Side-chain changes in a nanobody against Bartonella YjbR

The target is YjbR, a protein from the bacterium Bartonella. The site addressed here combines a helical stretch rich in small and nonpolar side chains with neighbouring strands and loops, and it carries both positive and negative charges. The binder is a nanobody (VHH) of 116 residues. Every structure and binding outcome below is computed, and none has been measured.

Target sequence: MDRADLKKELLNRFDSFASEHPDGHQKKKMNRYFVRGSGLCFAFEKNDGRAHIVDDVAAHIWCPMKVAAYVEGVKKKPYPASRLWTKTNASGKKLYGRHSGLKATKELRDIDLIRFTPLTLDEAERVIEGLKKAAEHKIT

Starting nanobody: QLQLVESGGGLVQAGGSMRLSCAASGTISYYLVGWHRQAPGKQRELVAKILLFVTIYDDSVKGRFTISRDNTKNTVYLQMNSLKVEDTAVYYCAAIEFYFGDKKYWGQGTQVTVSS

A model of the two together, with the target as the first chain:
């Protein structure tokens, strides 16, 4: 399964258990979702700014860090909130440090995140199952 | 290369308590850290794991065991209460670094023996 086919399958699978974020998808960059019946927000990075899914861009799923506790065997990268605004550009302006679509999404903007990069449908299903399990986790 | 060292194992009477420690050679703040156990002739099984403040327990230990962490000491603990003979095993600490394919680090293990 190539990257474009995987991304199309992910979109179909997200619709089966998640709803579009009230502020809408970020048309050219990323889709934003809530797992239905929960407050768990996640985002799907579709491309590097293009309007449609392209084969040369990896499937990136941005989740609250807690989702990583339920997902094994999928390439992932931690994005701790402590790293936000720690780098500067050449003019001295502090940089957010993540994808700008996350900056625009208040539920994801300032928390610890994990970025999953599934390469197969089986890996994508593991991320989806992790999202569902994390959405069921109650804070006590 | 992260190193993990378990301590706190030994002999304890059924109904007793014991605390295991897993000391890491470096920061583990964003690692998924867990305790696994292996009884003689059995496969290694997950006991408990922690990521940030999320804890997950095997059903057989829920309510009796508590996993916790002290990030200032790079240490994860397993408090074991109401111990049963069935809890007898070698207990291993494991840590998963998510970067570069979920690299997993194991300690050498510590023996826990629960006598009746």
């Amino acid at each position: 399964m190539d990257r474009a086919d995987l991304k199309k399958e992910l979109l179909n699978r997200f619709d089966s258990f998640a709803s579009e974020h009230p502020d809408g998808h970020q048309k050219k960059k990323m889709n934003r979702y809530f797992v239905r019946g929960s407050g768990l927000c996640f985002a799907f990075e579709k491309n590097d700014g293009r309007a449609h899914i392209v084969d040369d861009v990896a499937a990136h799923i941005w989740c609250p860090m807690k989702v990583a506790a339920y997902v094994e065997g999928v390439k992932k990268k931690p994005y701790p909130a402590s790293r936000l605004w720690t780098k500067t550009n050449a003019s001295g302006k502090k940089l957010y440090g993540r994808h700008s679509g996350l900056k625009a999404t208040k539920e994801l903007r300032d928390i610890d995140l994990i970025r999953f990069t599934p390469l197969t449908l089986d890996e994508a299903e593991r991320v989806i199952e992790g999202l569902k399990k994390a959405a069921e986790h109650k804070i006590t | 290369q992260l190193q993990l060292v378990e301590s706190g194992g030994g002999l304890v009477q059924a109904g007793g308590s014991m605390r295991l420690s897993c000391a890491a050679s470096g920061t583990i703040s964003y690692y998924l850290v867990g305790w696994h156990r292996q009884a003689p002739g059995k496969q290694r099984e997950l006991v408990a794991k922690i990521l940030l403040f999320v804890t997950i327990y095997d059903d057989s230990v829920k309510g009796r065991f508590t996993i916790s962490r002290d990030n200032t000491k790079n240490t994860v603990y397993l408090q074991m209460n109401s111990l049963k003979v069935e809890d007898t095993a070698v207990y291993y600490c494991a840590a998963i670094e998510f970067y570069f394919g979920d690299k997993k680090y194991w300690g050498q293990g510590t023996q826990v023996t629960v006598s009746s």

Residues are numbered sequentially along each chain, with no antibody numbering scheme. In the starting model, the binder's CDR1 sets Tyr30 against target Met65, Pro80 and Asp112. CDR2 covers the target helix from Met65 to Tyr70, while CDR3 reaches toward target Lys76, Lys77 and Ile114. Each design is built from and compared with the reference, the best design so far, which at first is the starting nanobody. All changes are in the binder.

The binder bearing p.Leu32Pro is predicted to stick to the target far worse than the reference. Leu32, in CDR1, only grazes target Ala68 and Ala69, yet with proline the nanobody cannot be placed reliably. Proline restricts the backbone and lacks an amide hydrogen, so it may distort the loop.

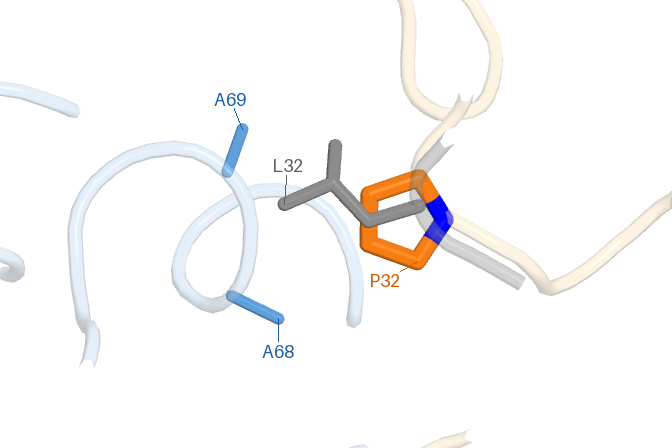
The p.Leu32Pro change, with the old side chain in gray, the new one in orange, and target Ala68 and Ala69 in blue. Only one of the repeated predictions is pictured each time, with dashes for its possible hydrogen bonds; a bond that most other predictions lack is treated as absent in the text.

Should the binder carry p.Leu32Ile, its predicted affinity will fall sharply. Leucine's light touch on target Ala68 and Ala69 again gives way to an uncertain binding mode. Isoleucine is just as large and nonpolar but branches nearer the backbone, which suggests that shape matters here.

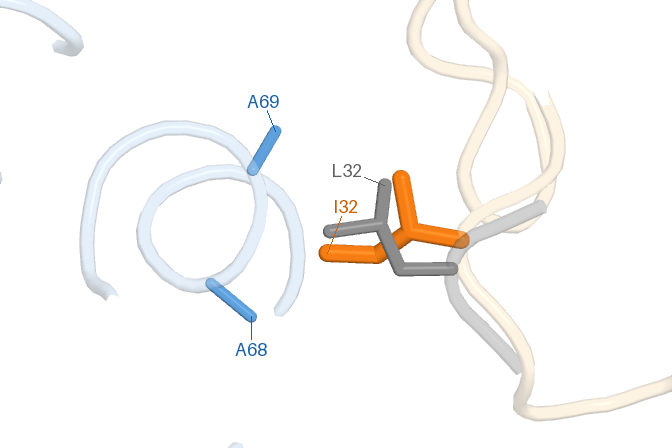
The p.Leu32Ile change beside target Ala68 and Ala69.

With p.Leu51Asp, the modelled complex seems far more loosely bound. Leu51, in CDR2, rests on target Met65, Ala68 and Ala69, whereas the aspartate variant finds no convincing position. Burying a carboxylate on this nonpolar patch would probably cost it its water without supplying a polar partner.

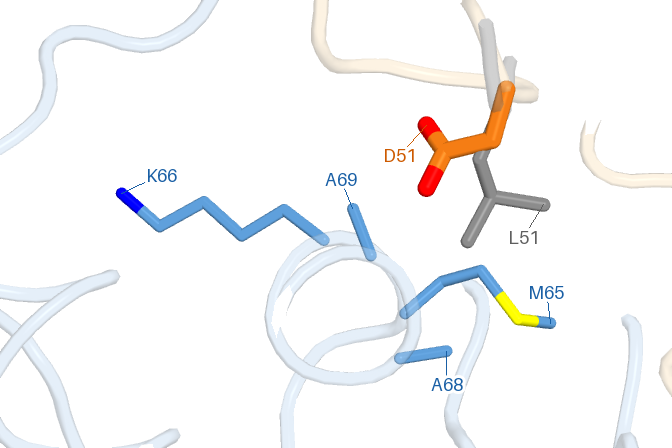
The p.Leu51Asp change with target Met65, Lys66, Ala68 and Ala69.

The p.Tyr99Leu change severely compromises predicted affinity. Tyr99, in CDR3, lies against target Lys77, and with leucine no dependable complex emerges. A forked aliphatic side chain may fit poorly where the flat ring lies, though there are no reliable new contacts to confirm this.

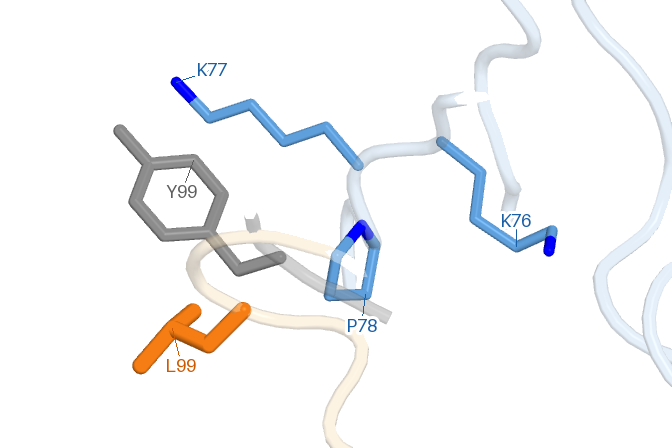
The p.Tyr99Leu variant laid onto the earlier design's pose, with target Lys76, Lys77 and Pro78.

The binder bearing p.Phe53Asp is predicted to hold the target far better than the reference. Neither residue at this CDR2 position makes a steady target contact in these models. Elsewhere, binder Leu51 trades target Met65 for Lys66, and binder Tyr99 gains a hydrogen bond to the backbone of target Pro78. Aspartate may suit an exposed position better than a greasy ring does, and its charge may complement the site's lysines. This design becomes the reference.

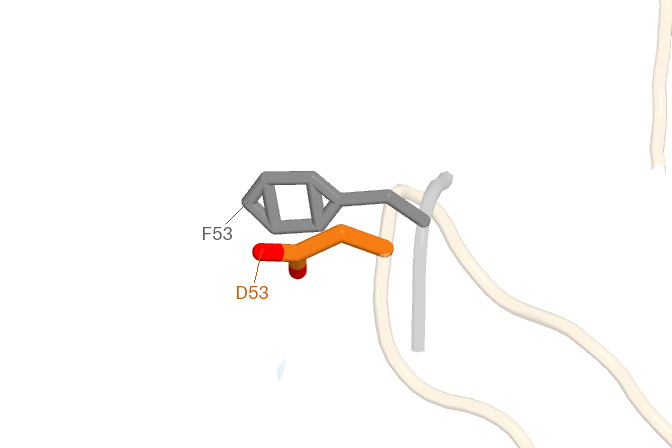
The p.Phe53Asp change, with no target residue near enough to draw.

Should the binder carry p.Tyr99Ala, its affinity is expected to rise. Tyr99 touches target Lys77 and Pro78 and hydrogen-bonds to the latter's backbone, while alanine keeps only the packing on Pro78. Lost contacts do not explain a gain, but a methyl group may sit against the proline more comfortably than either tyrosine or leucine. The change is carried forward alongside Asp53.

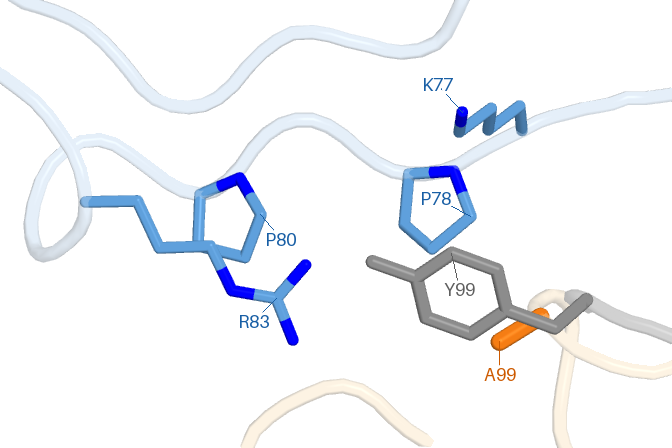
The p.Tyr99Ala change with target Lys77, Pro78, Pro80 and Arg83.

With p.Leu52Trp, the computed complex looks much less tightly bound. Leu52, in CDR2, leans on target Met65, but tryptophan merely brushes target Asp112. Binder Leu51 also loses target Lys66, and binder Phe98 and Ala99 both leave target Pro78, although binder Asp102 gains a hydrogen bond to the backbone of target Gly73. The bulky indole appears to shift the nanobody on its site.

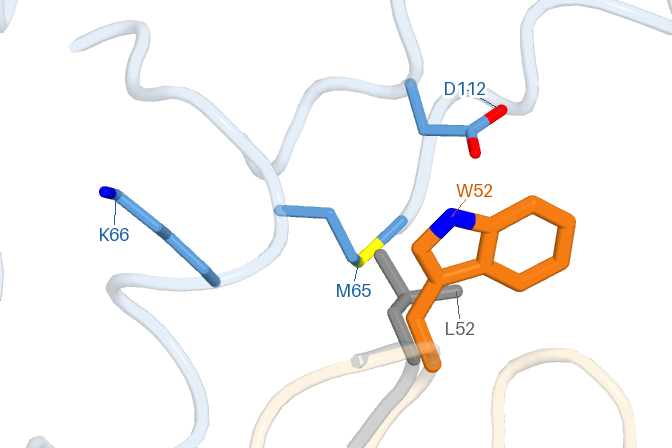
The p.Leu52Trp change with target Met65, Lys66 and Asp112.

The p.Glu97Asp change leaves predicted affinity about where it is. This CDR3 side chain keeps its negative charge and becomes shorter by a methylene group. Neither version engages the target consistently, which probably explains the indifference. The reference retains Glu97.

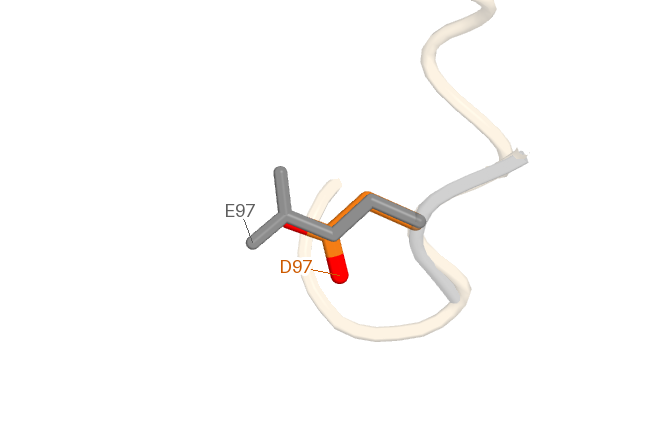
The p.Glu97Asp change, with no target residue within drawing range.

The binder bearing p.Phe98Leu and p.Phe100Arg, both in CDR3, is predicted to stick worse than the reference. Phe98 contacts target Ala68, Lys76, Pro78 and Ile114, and leucine keeps all but Ala68. Position 100 has no steady contact before or after, and binder Leu51 loses target Lys66. Leucine's shorter reach is a plausible cause, but the effects of the paired changes cannot be separated. Neither is kept.

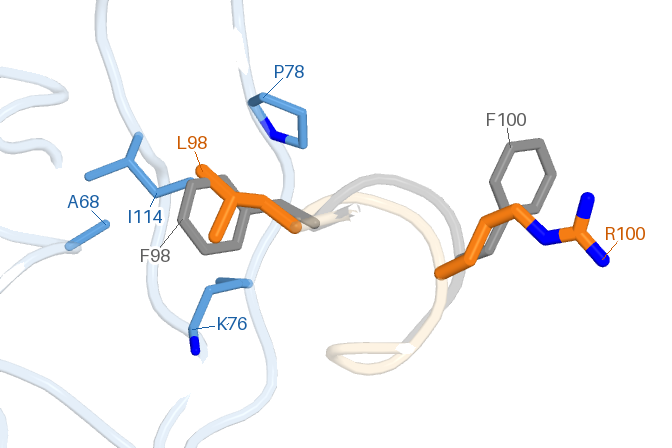
The p.Phe98Leu and p.Phe100Arg changes with target Ala68, Lys76, Pro78 and Ile114.

Should the binder carry p.Asp102Lys, its computed affinity will drop steeply. Asp102, in CDR3, lies against target Lys76 and forms a salt bridge with it. Lysine finds no lasting partner, and binder Leu51 slips off target Lys66. Reversing the charge likely turns an attraction into a repulsion.

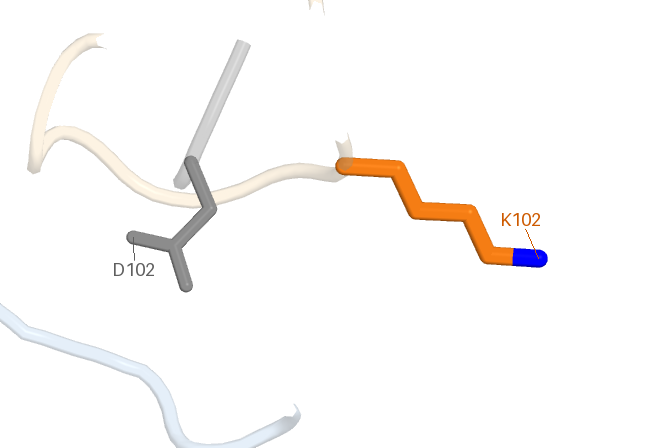
The p.Asp102Lys change, with the old binder laid onto the new pose and no target residue close enough to draw.

With p.Tyr30Arg and p.Phe98Asn, the modelled complex seems far more loosely bound. Tyr30 packs against target Met65, Pro80 and Asp112 and hydrogen-bonds to that aspartate, while Phe98 spans target Ala68, Lys76, Pro78 and Ile114. The variant has no trustworthy placement. Replacing aromatic rings with charged or polar groups probably removes important packing, though neither change can be blamed individually.

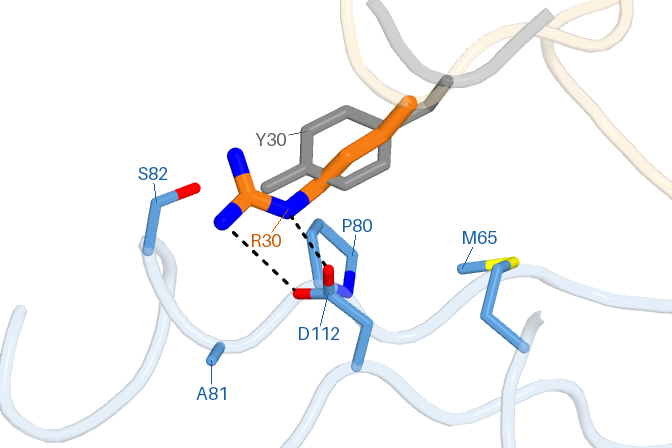
The p.Tyr30Arg change with target Met65, Pro80, Ala81, Ser82 and Asp112.

The p.Leu32Thr change greatly weakens predicted affinity. In the current reference Leu32 has no steady target contact, and threonine has none either. The differences lie elsewhere: binder Leu51, Ala99 and Asp102 lose their packing on target Lys66, Pro78 and Lys76, respectively, while binder Phe100 picks up target Lys75. Leu32 may therefore help position the binding loops.

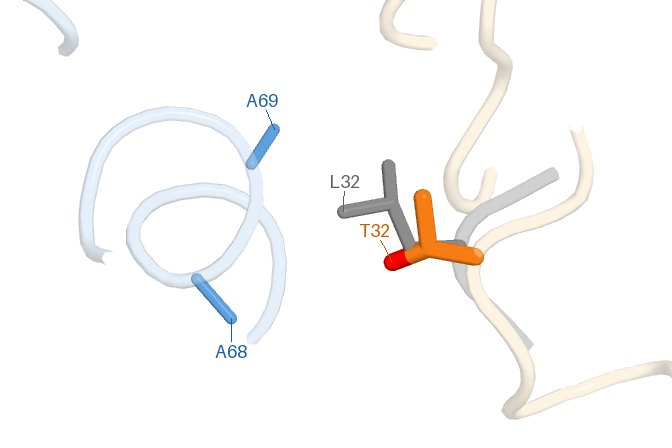
The p.Leu32Thr change beside target Ala68 and Ala69.

The binder bearing p.Ala99Pro is expected to grip the target far worse than the reference. Proline still meets target Pro78, as alanine does. However, binder Phe98 loses target Ile114, binder Asp102 stops packing on target Lys76, and binder Leu51 loses target Lys66. A constrained backbone may bend CDR3 so that its other residues fit less well.

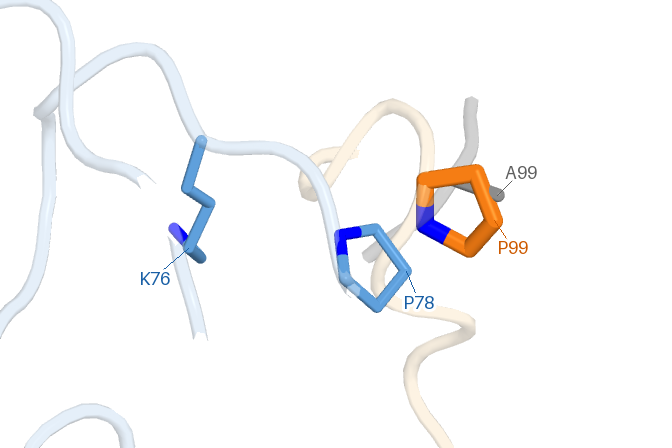
The p.Ala99Pro change with target Lys76 and Pro78.

Should the binder carry p.Leu51Trp, its predicted affinity will fall a long way. Leu51 now sits on target Lys66, Ala68 and Ala69, and with tryptophan the model settles on no clear arrangement. Taken with the aspartate result, this suggests that the helix surface needs a partner both nonpolar and moderate in size.

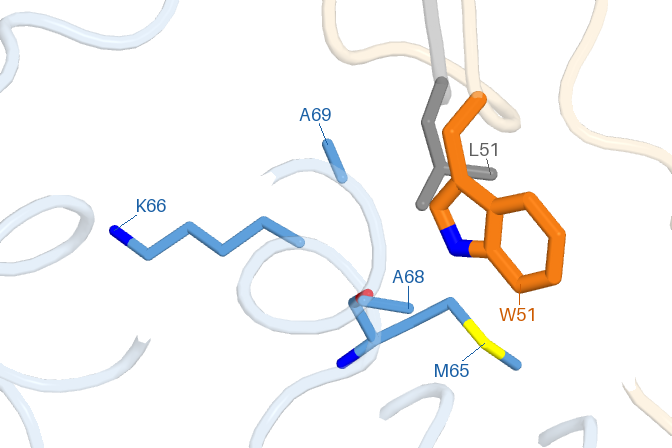
The p.Leu51Trp change with target Met65, Lys66, Ala68 and Ala69.

With p.Leu32Ile, this time alongside Asp53 and Ala99, the computed complex seems far more loosely bound. Isoleucine skims target Ala68 and Ala69 where leucine has no steady contact, but binder Ala99 and Asp102 lose their packing on target Pro78 and Lys76. Isoleucine, threonine and proline all crowd or constrain the backbone, which may be why none can stand in for leucine.

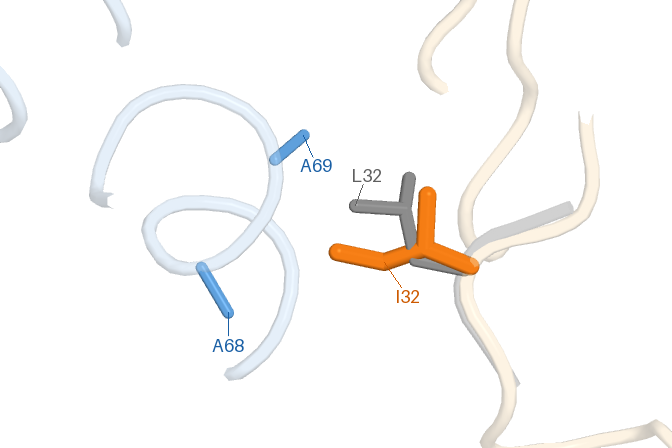
The p.Leu32Ile change with target Ala68 and Ala69.

Together, p.Phe100Arg and p.Lys104Val boost predicted affinity. Neither CDR3 position contacts the target steadily before or after, so direct contacts offer no explanation, although loop shape or charge distribution might. Arg100 also appears in the weaker design with Leu98, but neither it nor Val104 is tested alone, so the credit belongs to the pair. Both are carried forward.

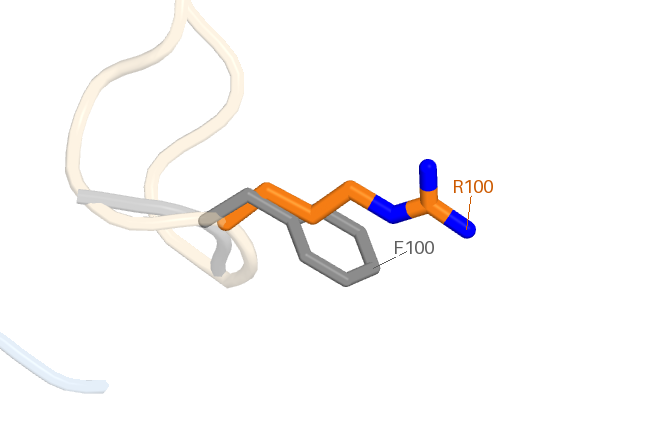
The p.Phe100Arg change, with no target residue near enough to show.

The best design overall combines p.Phe53Asp, p.Tyr99Ala, p.Phe100Arg and p.Lys104Val. It is predicted to bind far better than the starting nanobody, and its interface is modelled with confidence. In this complex, binder Asp53 forms a salt bridge with target Lys66, a contact not seen steadily when that change first appears.

Final nanobody: QLQLVESGGGLVQAGGSMRLSCAASGTISYYLVGWHRQAPGKQRELVAKILLDVTIYDDSVKGRFTISRDNTKNTVYLQMNSLKVEDTAVYYCAAIEFARGDKVYWGQGTQVTVSS

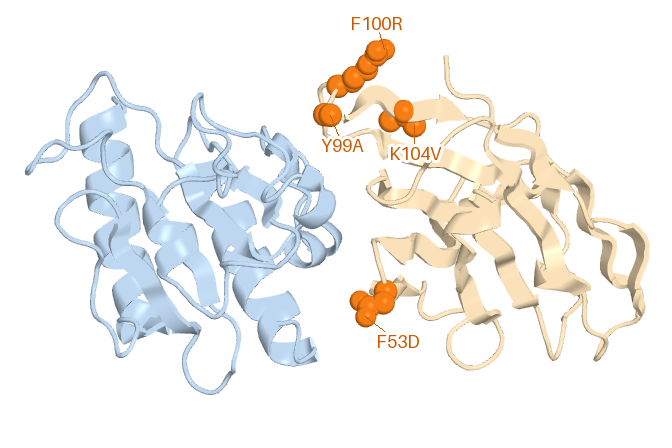
The whole final complex, with the target in pale blue, the binder in pale orange, and side chains that differ from the start as orange spheres.

For this site on YjbR, the predictions favor a nonpolar centre flanked by aromatic residues and matched charges. Binder Leu51, Leu52, Val54 and Ile56 cover the target helix from Met65 to Tyr70 with modestly sized aliphatic side chains. Binder Tyr30 supplies a ring against target Met65 and Pro80 and a hydrogen bond to Asp112, while binder Phe98 fills the space among target Ala68, Lys76, Pro78 and Ile114. Binder Asp53, Asp102 and Lys49 pair with target Lys66, Lys76 and Glu72, respectively. The case for Lys49, Val54 and Ile56 rests on modelled contacts alone, and Tyr30 and Phe98 are varied only in double changes.

The predictions also favor leucine at binder position 32, alanine at 99, and Arg100 together with Val104, while either acidic residue serves at 97. They argue against tryptophan at 51 or 52, aspartate at 51, lysine at 102, proline or leucine at 99, and proline or beta-branched side chains at 32.